# An antibody Fv against a PemK-like protein from Nostocaceae

Target, whose residues carry no prefix: MGSILWIDGNDVVVAVVTSAKPRTQTDVPLNDWAASGLRVASTVRLSRLNCLEQFLLLAKIGQISELDAKHLKEVWDLYIKPQF

Starting Fv, with heavy (H:) and light (L:) chains each numbered sequentially: VH: QVQLVQSGAEVKKPGASVKVSCKASGYTSAFSLVSWVRQAPGQGIEWMGWIAFFLGIPNYAQKVQGRVTMTTDRSTSTAYMDLRSLRSDDTAVYYCARYPLPPSEHSEDEEEMDVWGQGTTVTVSS VL: DVVMTQSPLSLPVTLGQPASISCRSSQSLLDEDGNNLLNWFQQRPGQSPRRLIYKASNRDSGVPDRFSGSGSGTDFTLKISRVEAEDVGFYYCMQDLHTPETFGGGTKVEIK

This is the structural model for those sequences.
């Protein structure tokens, strides 16, 4: 299961979504996981990125809330963005 | 050296609420999890939930869902657990544990031993 | 819920001798990265719990090397190679792969 971070032509970059608790500083727990269509409390692993062709996306389960998108961006800016 | 200091023991009647604090003294990373567990007299350890300290995002055990609220205050490095509608079977020692999150899953050399509070005894009796 | 079953429930040991505690989970604890998310905790009399082992076999900082963990999937073992008086207390396994996090029932280690 993954959360789409951006689209690049026919490809998408996704981050892994897991039901395990955060284990690193780049694991972001979702506040609004239920409203986003997830059945259990879930965490986005920003360290676990995949580039996929869009046709490999089998279903859309829901959408990340505005608040959770803000949290993802904040962690990205603190730990991923400055390292480039 | 990080120490977690919890609020003092409480005696409550059924139906009341209790709020336990868990303050870190010394340096600790804002990127940490705070877990709350409890231990009823003569029994094992029961998980109640965790809260991501920096973002303030909790995950609660289903058994206490709806009766518990976990919060954090970054300015005082304190976590809180508020348990409402107390019942006699909520009588227990409540512990917080704080675990700093490493930058990478592969950083096995980090001094990431979890730190525990001293415990807060909550007694619920009529 | 994942059930964590410990054995024995009581473990009287002689000072200087080895001790072994078993933990079995009702579901596999192997995660997507090949790690077993099984922890061992020690609780000395009158004290807060302390984590000894994480990911089945890694000792936490400051934990003596006489403690070791092993196992995979559903079967795990905590060993104390040479029991010391300070090792008296309760030992718990805990899994944190599956929600909710669950603990074993505990094993009491005491000196006979």

All structures here are modelled, so every effect on binding is a prediction rather than a measurement.

## The heavy chain beside P22 and P29

Round 1 concerns CDR-H1. If the binder is edited by H:L33Y, it is predicted to bind less strongly. Leucine rests against target K21 and P22, whereas tyrosine keeps only P22. Contacts with P29, E74 and Q25 are lost elsewhere, despite a gain at V75, suggesting that the larger ring disturbs the fit. The starting design remains the incumbent.

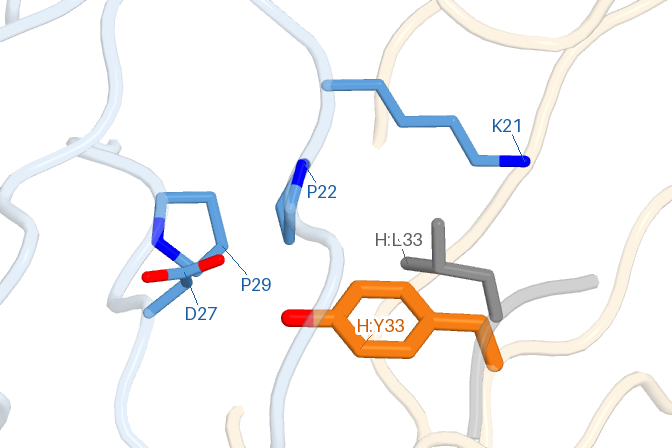
H:L33Y beside K21, P22 and P29, with the old side chain gray, the new one orange and target residues blue. Only one of the repeated predictions is pictured each time, with dashes for its possible hydrogen bonds; the description keeps to bonds found in a majority of the models.

If you make H:I57V in CDR-H2, predicted binding goes up. Valine, one carbon smaller, keeps isoleucine's contacts with P29 and N31 but gives up H71, while H:A52 leaves P29. These losses do not explain the gain. The replacement is carried forward.

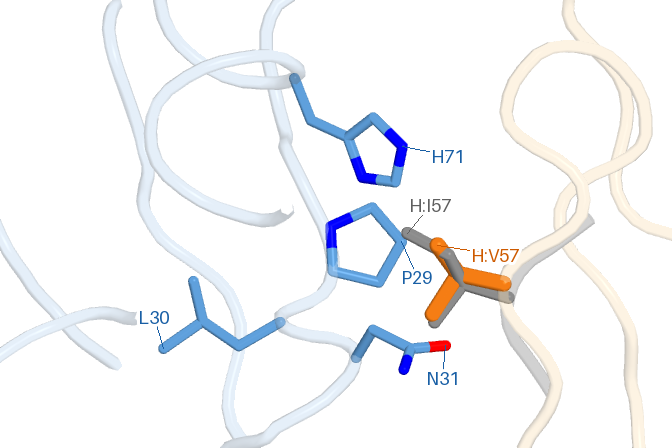
H:I57V with target P29, N31 and H71.

Round 3 pairs H:L55R with H:V57W, and there is reason to expect far weaker binding. The old CDR-H2 side chains lie against H71, P29 and N31. The variant cannot be placed reliably, so its contacts are unknown. Crowding is plausible, but neither replacement can be blamed alone. The incumbent stands.

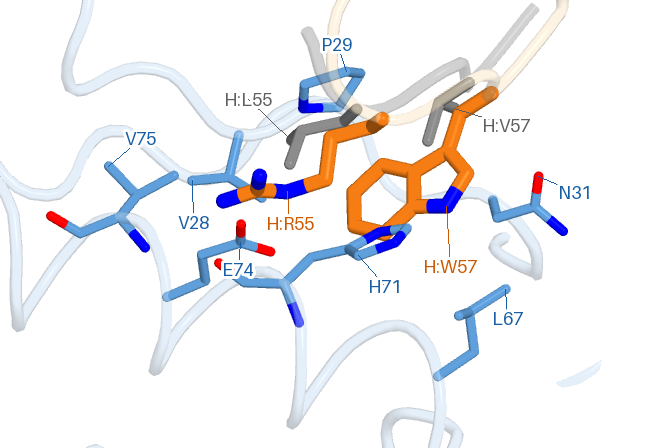
H:L55R and H:V57W laid onto the earlier design's pose, near target P29, N31, H71 and V75.

## Around Q25 and R23

If the incumbent is edited by H:F31N, L:L37Y and L:P100D, it is expected to bind more strongly. In CDR-H1, asparagine gives up phenylalanine's contact with L78, keeps Q25 and Y79, and adds a hydrogen bond to the Q25 backbone. In CDR-L1, tyrosine lies against R23, which leucine only grazed. Position L:100 in CDR-L3 has no lasting contact before or after, though new polar contacts with K21, S47 and R48 appear elsewhere. The credit cannot be divided here, and all three replacements are kept.

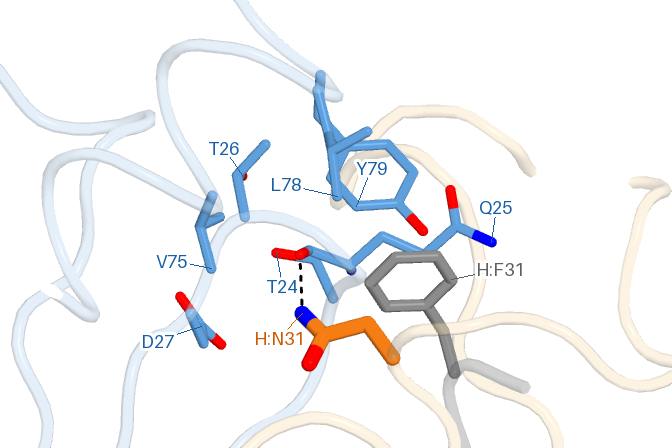
H:F31N with target Q25, L78 and Y79.

If you make L:Y37F in round 5, predicted binding stays about level. Both rings rest against R23, so the hydroxyl appears dispensable. The incumbent keeps its tyrosine.

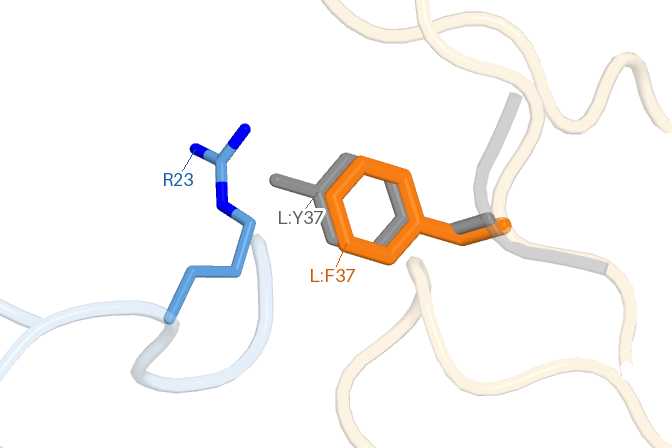
L:Y37F beside target R23.

Round 6 combines L:D33G and L:L97F, and there is reason to expect binding that is neither stronger nor weaker. Glycine removes a CDR-L1 salt bridge to R48. In CDR-L3, leucine's packing against R23 and backbone bond to K21 give way to a backbone bond to R23. Further salt bridges are lost, perhaps offset by new contacts with R23 and A20. Neither replacement is kept.

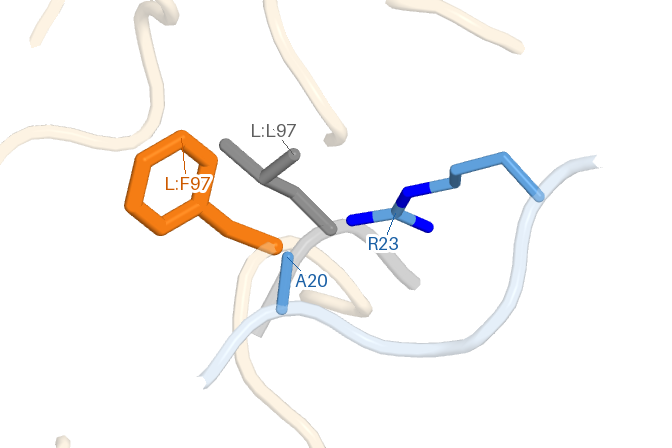
L:L97F with target A20 and R23.

## The target helix and the surroundings of K21

If the incumbent is edited by H:L55Y, it is predicted to bind less strongly. This CDR-H2 leucine meets H71 and V75 on the target helix. Tyrosine also reaches E74, but other binder residues lose hold of L78, Y79 and P22. The ring may win its extra contact at their expense, and leucine stays.

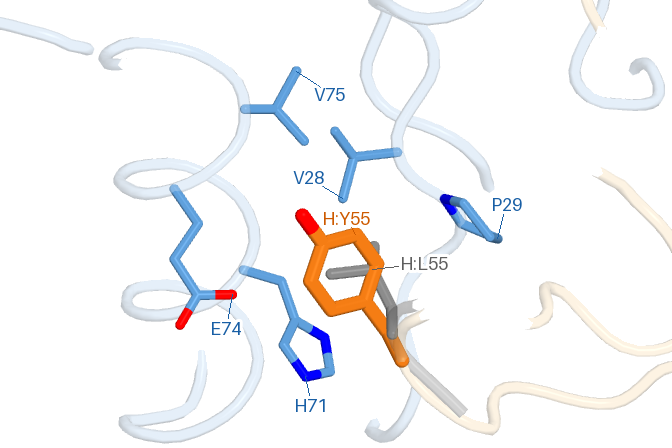
H:L55Y against target H71, E74 and V75.

If you make H:S29H and H:W50I in round 8, modelled binding hardly moves. Either residue at H:29 in CDR-H1 merely brushes Q25. In CDR-H2, tryptophan covers K21, P22 and P29, while isoleucine scarcely reaches K21. The contacts do not explain why this loss is tolerated. The incumbent is unchanged.

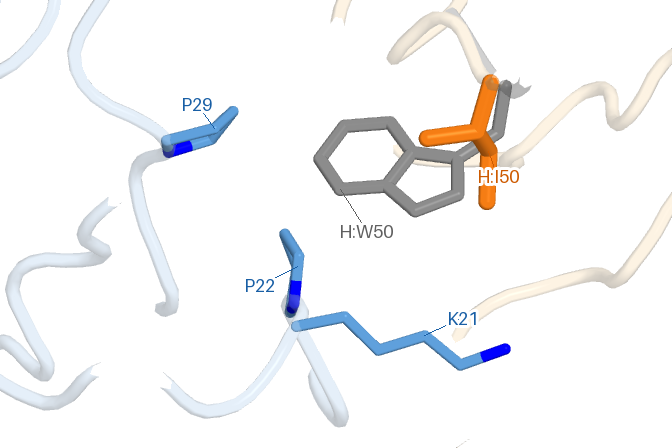
H:W50I with target K21, P22 and P29.

There is reason to expect that L:E101S, in CDR-L3, leaves binding much as it is. Glutamate lies against K21 and pairs with its charge, whereas serine offers a hydrogen bond. A neutral partner may suffice because L:D96 also supplies a negative charge there. Glutamate is retained.

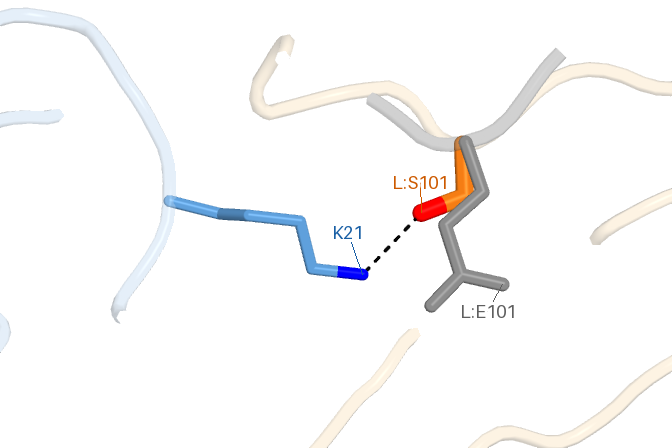
L:E101S beside target K21.

## The target loop from K21 to Q25

If the incumbent is edited by H:N31Q and L:H98G in round 10, it is predicted to bind more strongly. Glutamine preserves asparagine's bond to the Q25 backbone and its packing against Q25 and Y79. In CDR-L3, histidine hardly meets K21, but glycine bonds to it backbone to backbone, perhaps because the loop can bend more freely. L:D96 gains a salt bridge and a hydrogen bond to R23 as L:D31 and L:E32 lose their bridges to it. Both replacements enter the incumbent, their separate effects unknown.

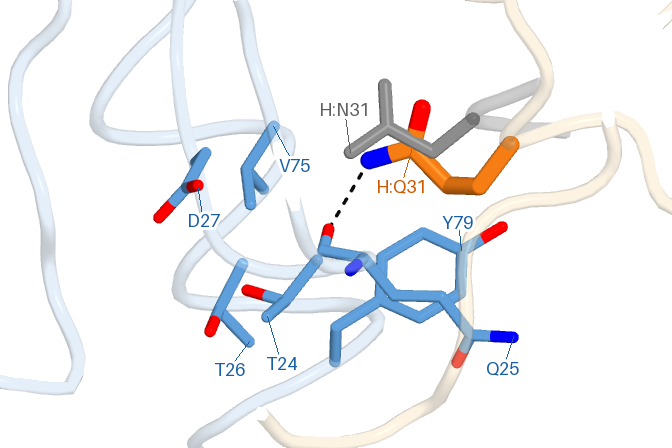
H:N31Q with target Q25 and Y79.

If you make H:L101F, L:D33S and L:D96W together, predicted binding goes down sharply. In CDR-H3, phenylalanine spans P22 through Q25 as leucine does, but the backbone hydrogen bond to Q25 disappears. Serine drops the salt bridge to R48, and tryptophan touches K21 and R23 without balancing their charges. Losing so many polar partners on a basic surface is a likely cause, though no single replacement is isolated. All three are discarded.

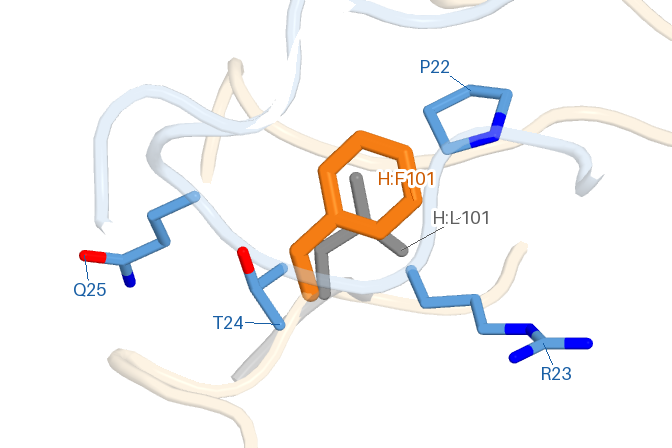
H:L101F along target P22, R23, T24 and Q25.

Round 12 restores a starting residue, and there is reason to expect that H:Q31F makes binding weaker. The ring keeps Q25 and Y79 and regains L78, but cannot hydrogen-bond to the Q25 backbone. This lone replacement suggests that the amide's bond is worth more than the added hydrophobic contact. Glutamine stays.

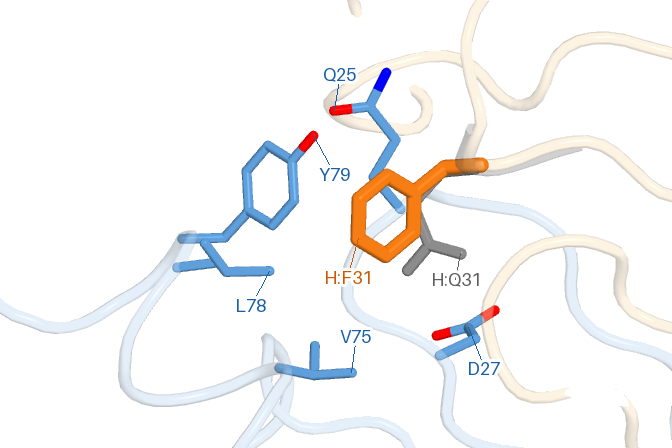
H:Q31F with target Q25, L78 and Y79.

## Around A41 and P22

If the incumbent is edited by H:N59R in CDR-H2, it is expected to bind about as strongly. Asparagine only skims A41, while arginine lies against it and bonds to the backbones of L30 and S42. Meanwhile L:T99 loses S19 and A20, so the gains and losses may cancel. The replacement is set aside.

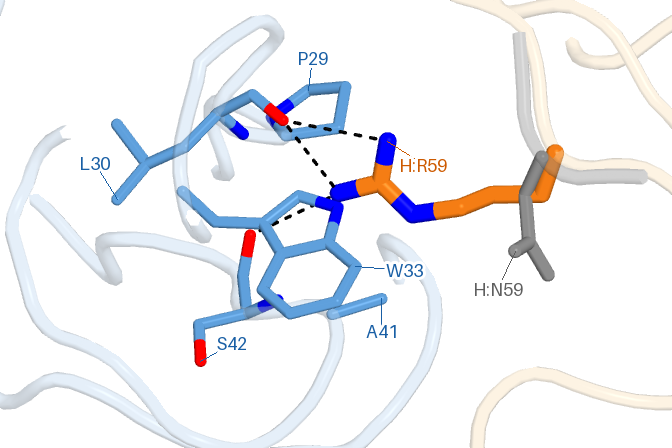
H:N59R with target L30, A41 and S42.

If you make H:L33N, predicted binding essentially stays put. Leucine's packing against K21 and P22 is exchanged for a hydrogen bond to the P22 backbone. Together with round 1, this suggests that size matters more than polarity at this CDR-H1 position. The incumbent keeps leucine.

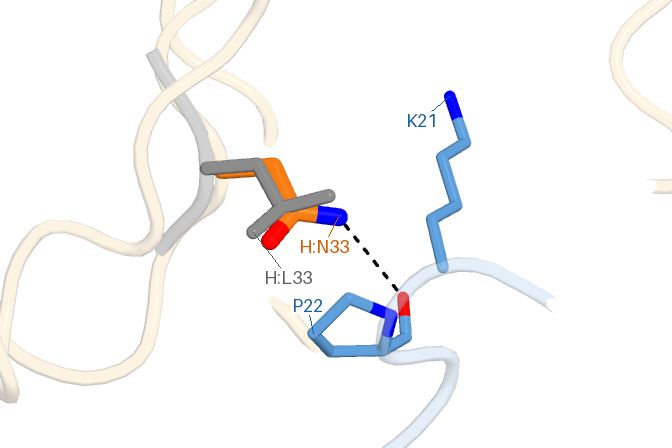
H:L33N beside target K21 and P22.

Round 15 joins L:Y37E to L:T99Y, and there is reason to expect little change in binding. Glutamate keeps the contact with R23 and adds a salt bridge. In CDR-L3, tyrosine trades threonine's backbone bond with S19 for wider packing and hydrogen bonds to S42 and T43. However, H:W50 and H:A52 leave P29, and H:E105 comes near the like-charged D27, which may offset the gains. Neither replacement is adopted.

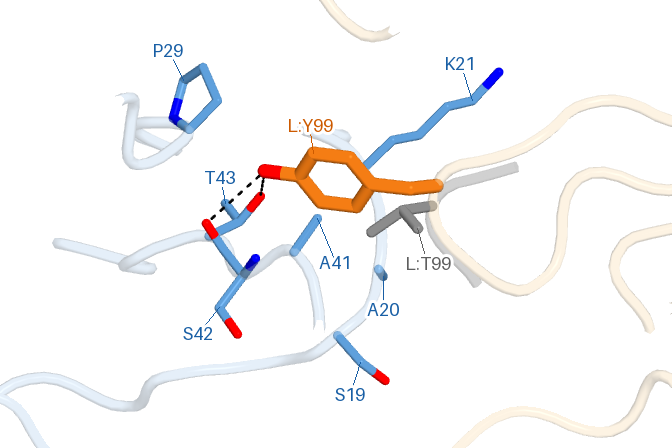
L:T99Y with target S19, A41, S42 and T43.

## The interface as a whole

The best design is the incumbent from round 10, predicted to bind far more strongly than the starting Fv. It differs from the start by H:F31Q, H:I57V, L:L37Y, L:H98G and L:P100D.

Final Fv: VH: QVQLVQSGAEVKKPGASVKVSCKASGYTSAQSLVSWVRQAPGQGIEWMGWIAFFLGVPNYAQKVQGRVTMTTDRSTSTAYMDLRSLRSDDTAVYYCARYPLPPSEHSEDEEEMDVWGQGTTVTVSS VL: DVVMTQSPLSLPVTLGQPASISCRSSQSLLDEDGNNYLNWFQQRPGQSPRRLIYKASNRDSGVPDRFSGSGSGTDFTLKISRVEAEDVGFYYCMQDLGTDETFGGGTKVEIK

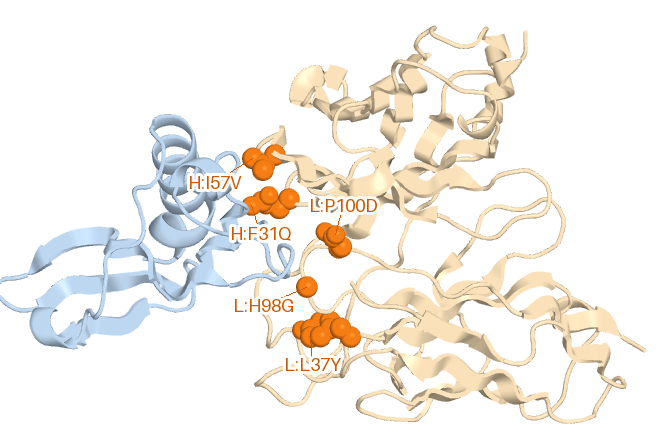
The final complex, with the target pale blue, the binder pale orange and side chains that differ from the start as orange spheres.

The predictions favor a binder that follows the target's S19 to Q25 loop with hydrogen bonds. An amide at H:31 reaches the Q25 backbone, and the backbones of H:L101, H:P102 and L:D96 through L:T99 bond along the same loop. Glycine at L:98 and an aromatic ring at L:37 fit this arrangement, although each arrives alongside other replacements.

They also favor acidic partners for K21, R23, R45 and R48, supplied by L:D96, H:E105, L:D33 and L:E101. Some of these bridges appear expendable, as at L:101, but the combination that removes the charges at L:33 and L:96 while enlarging H:101 is one to avoid.

Against P22, P29 and the helix, the models prefer modest side chains: leucine or asparagine at H:33, leucine at H:55 and valine at H:57. Every variant with an aromatic ring at one of these positions is predicted to bind more weakly than its incumbent, even when the ring itself touches more of the target.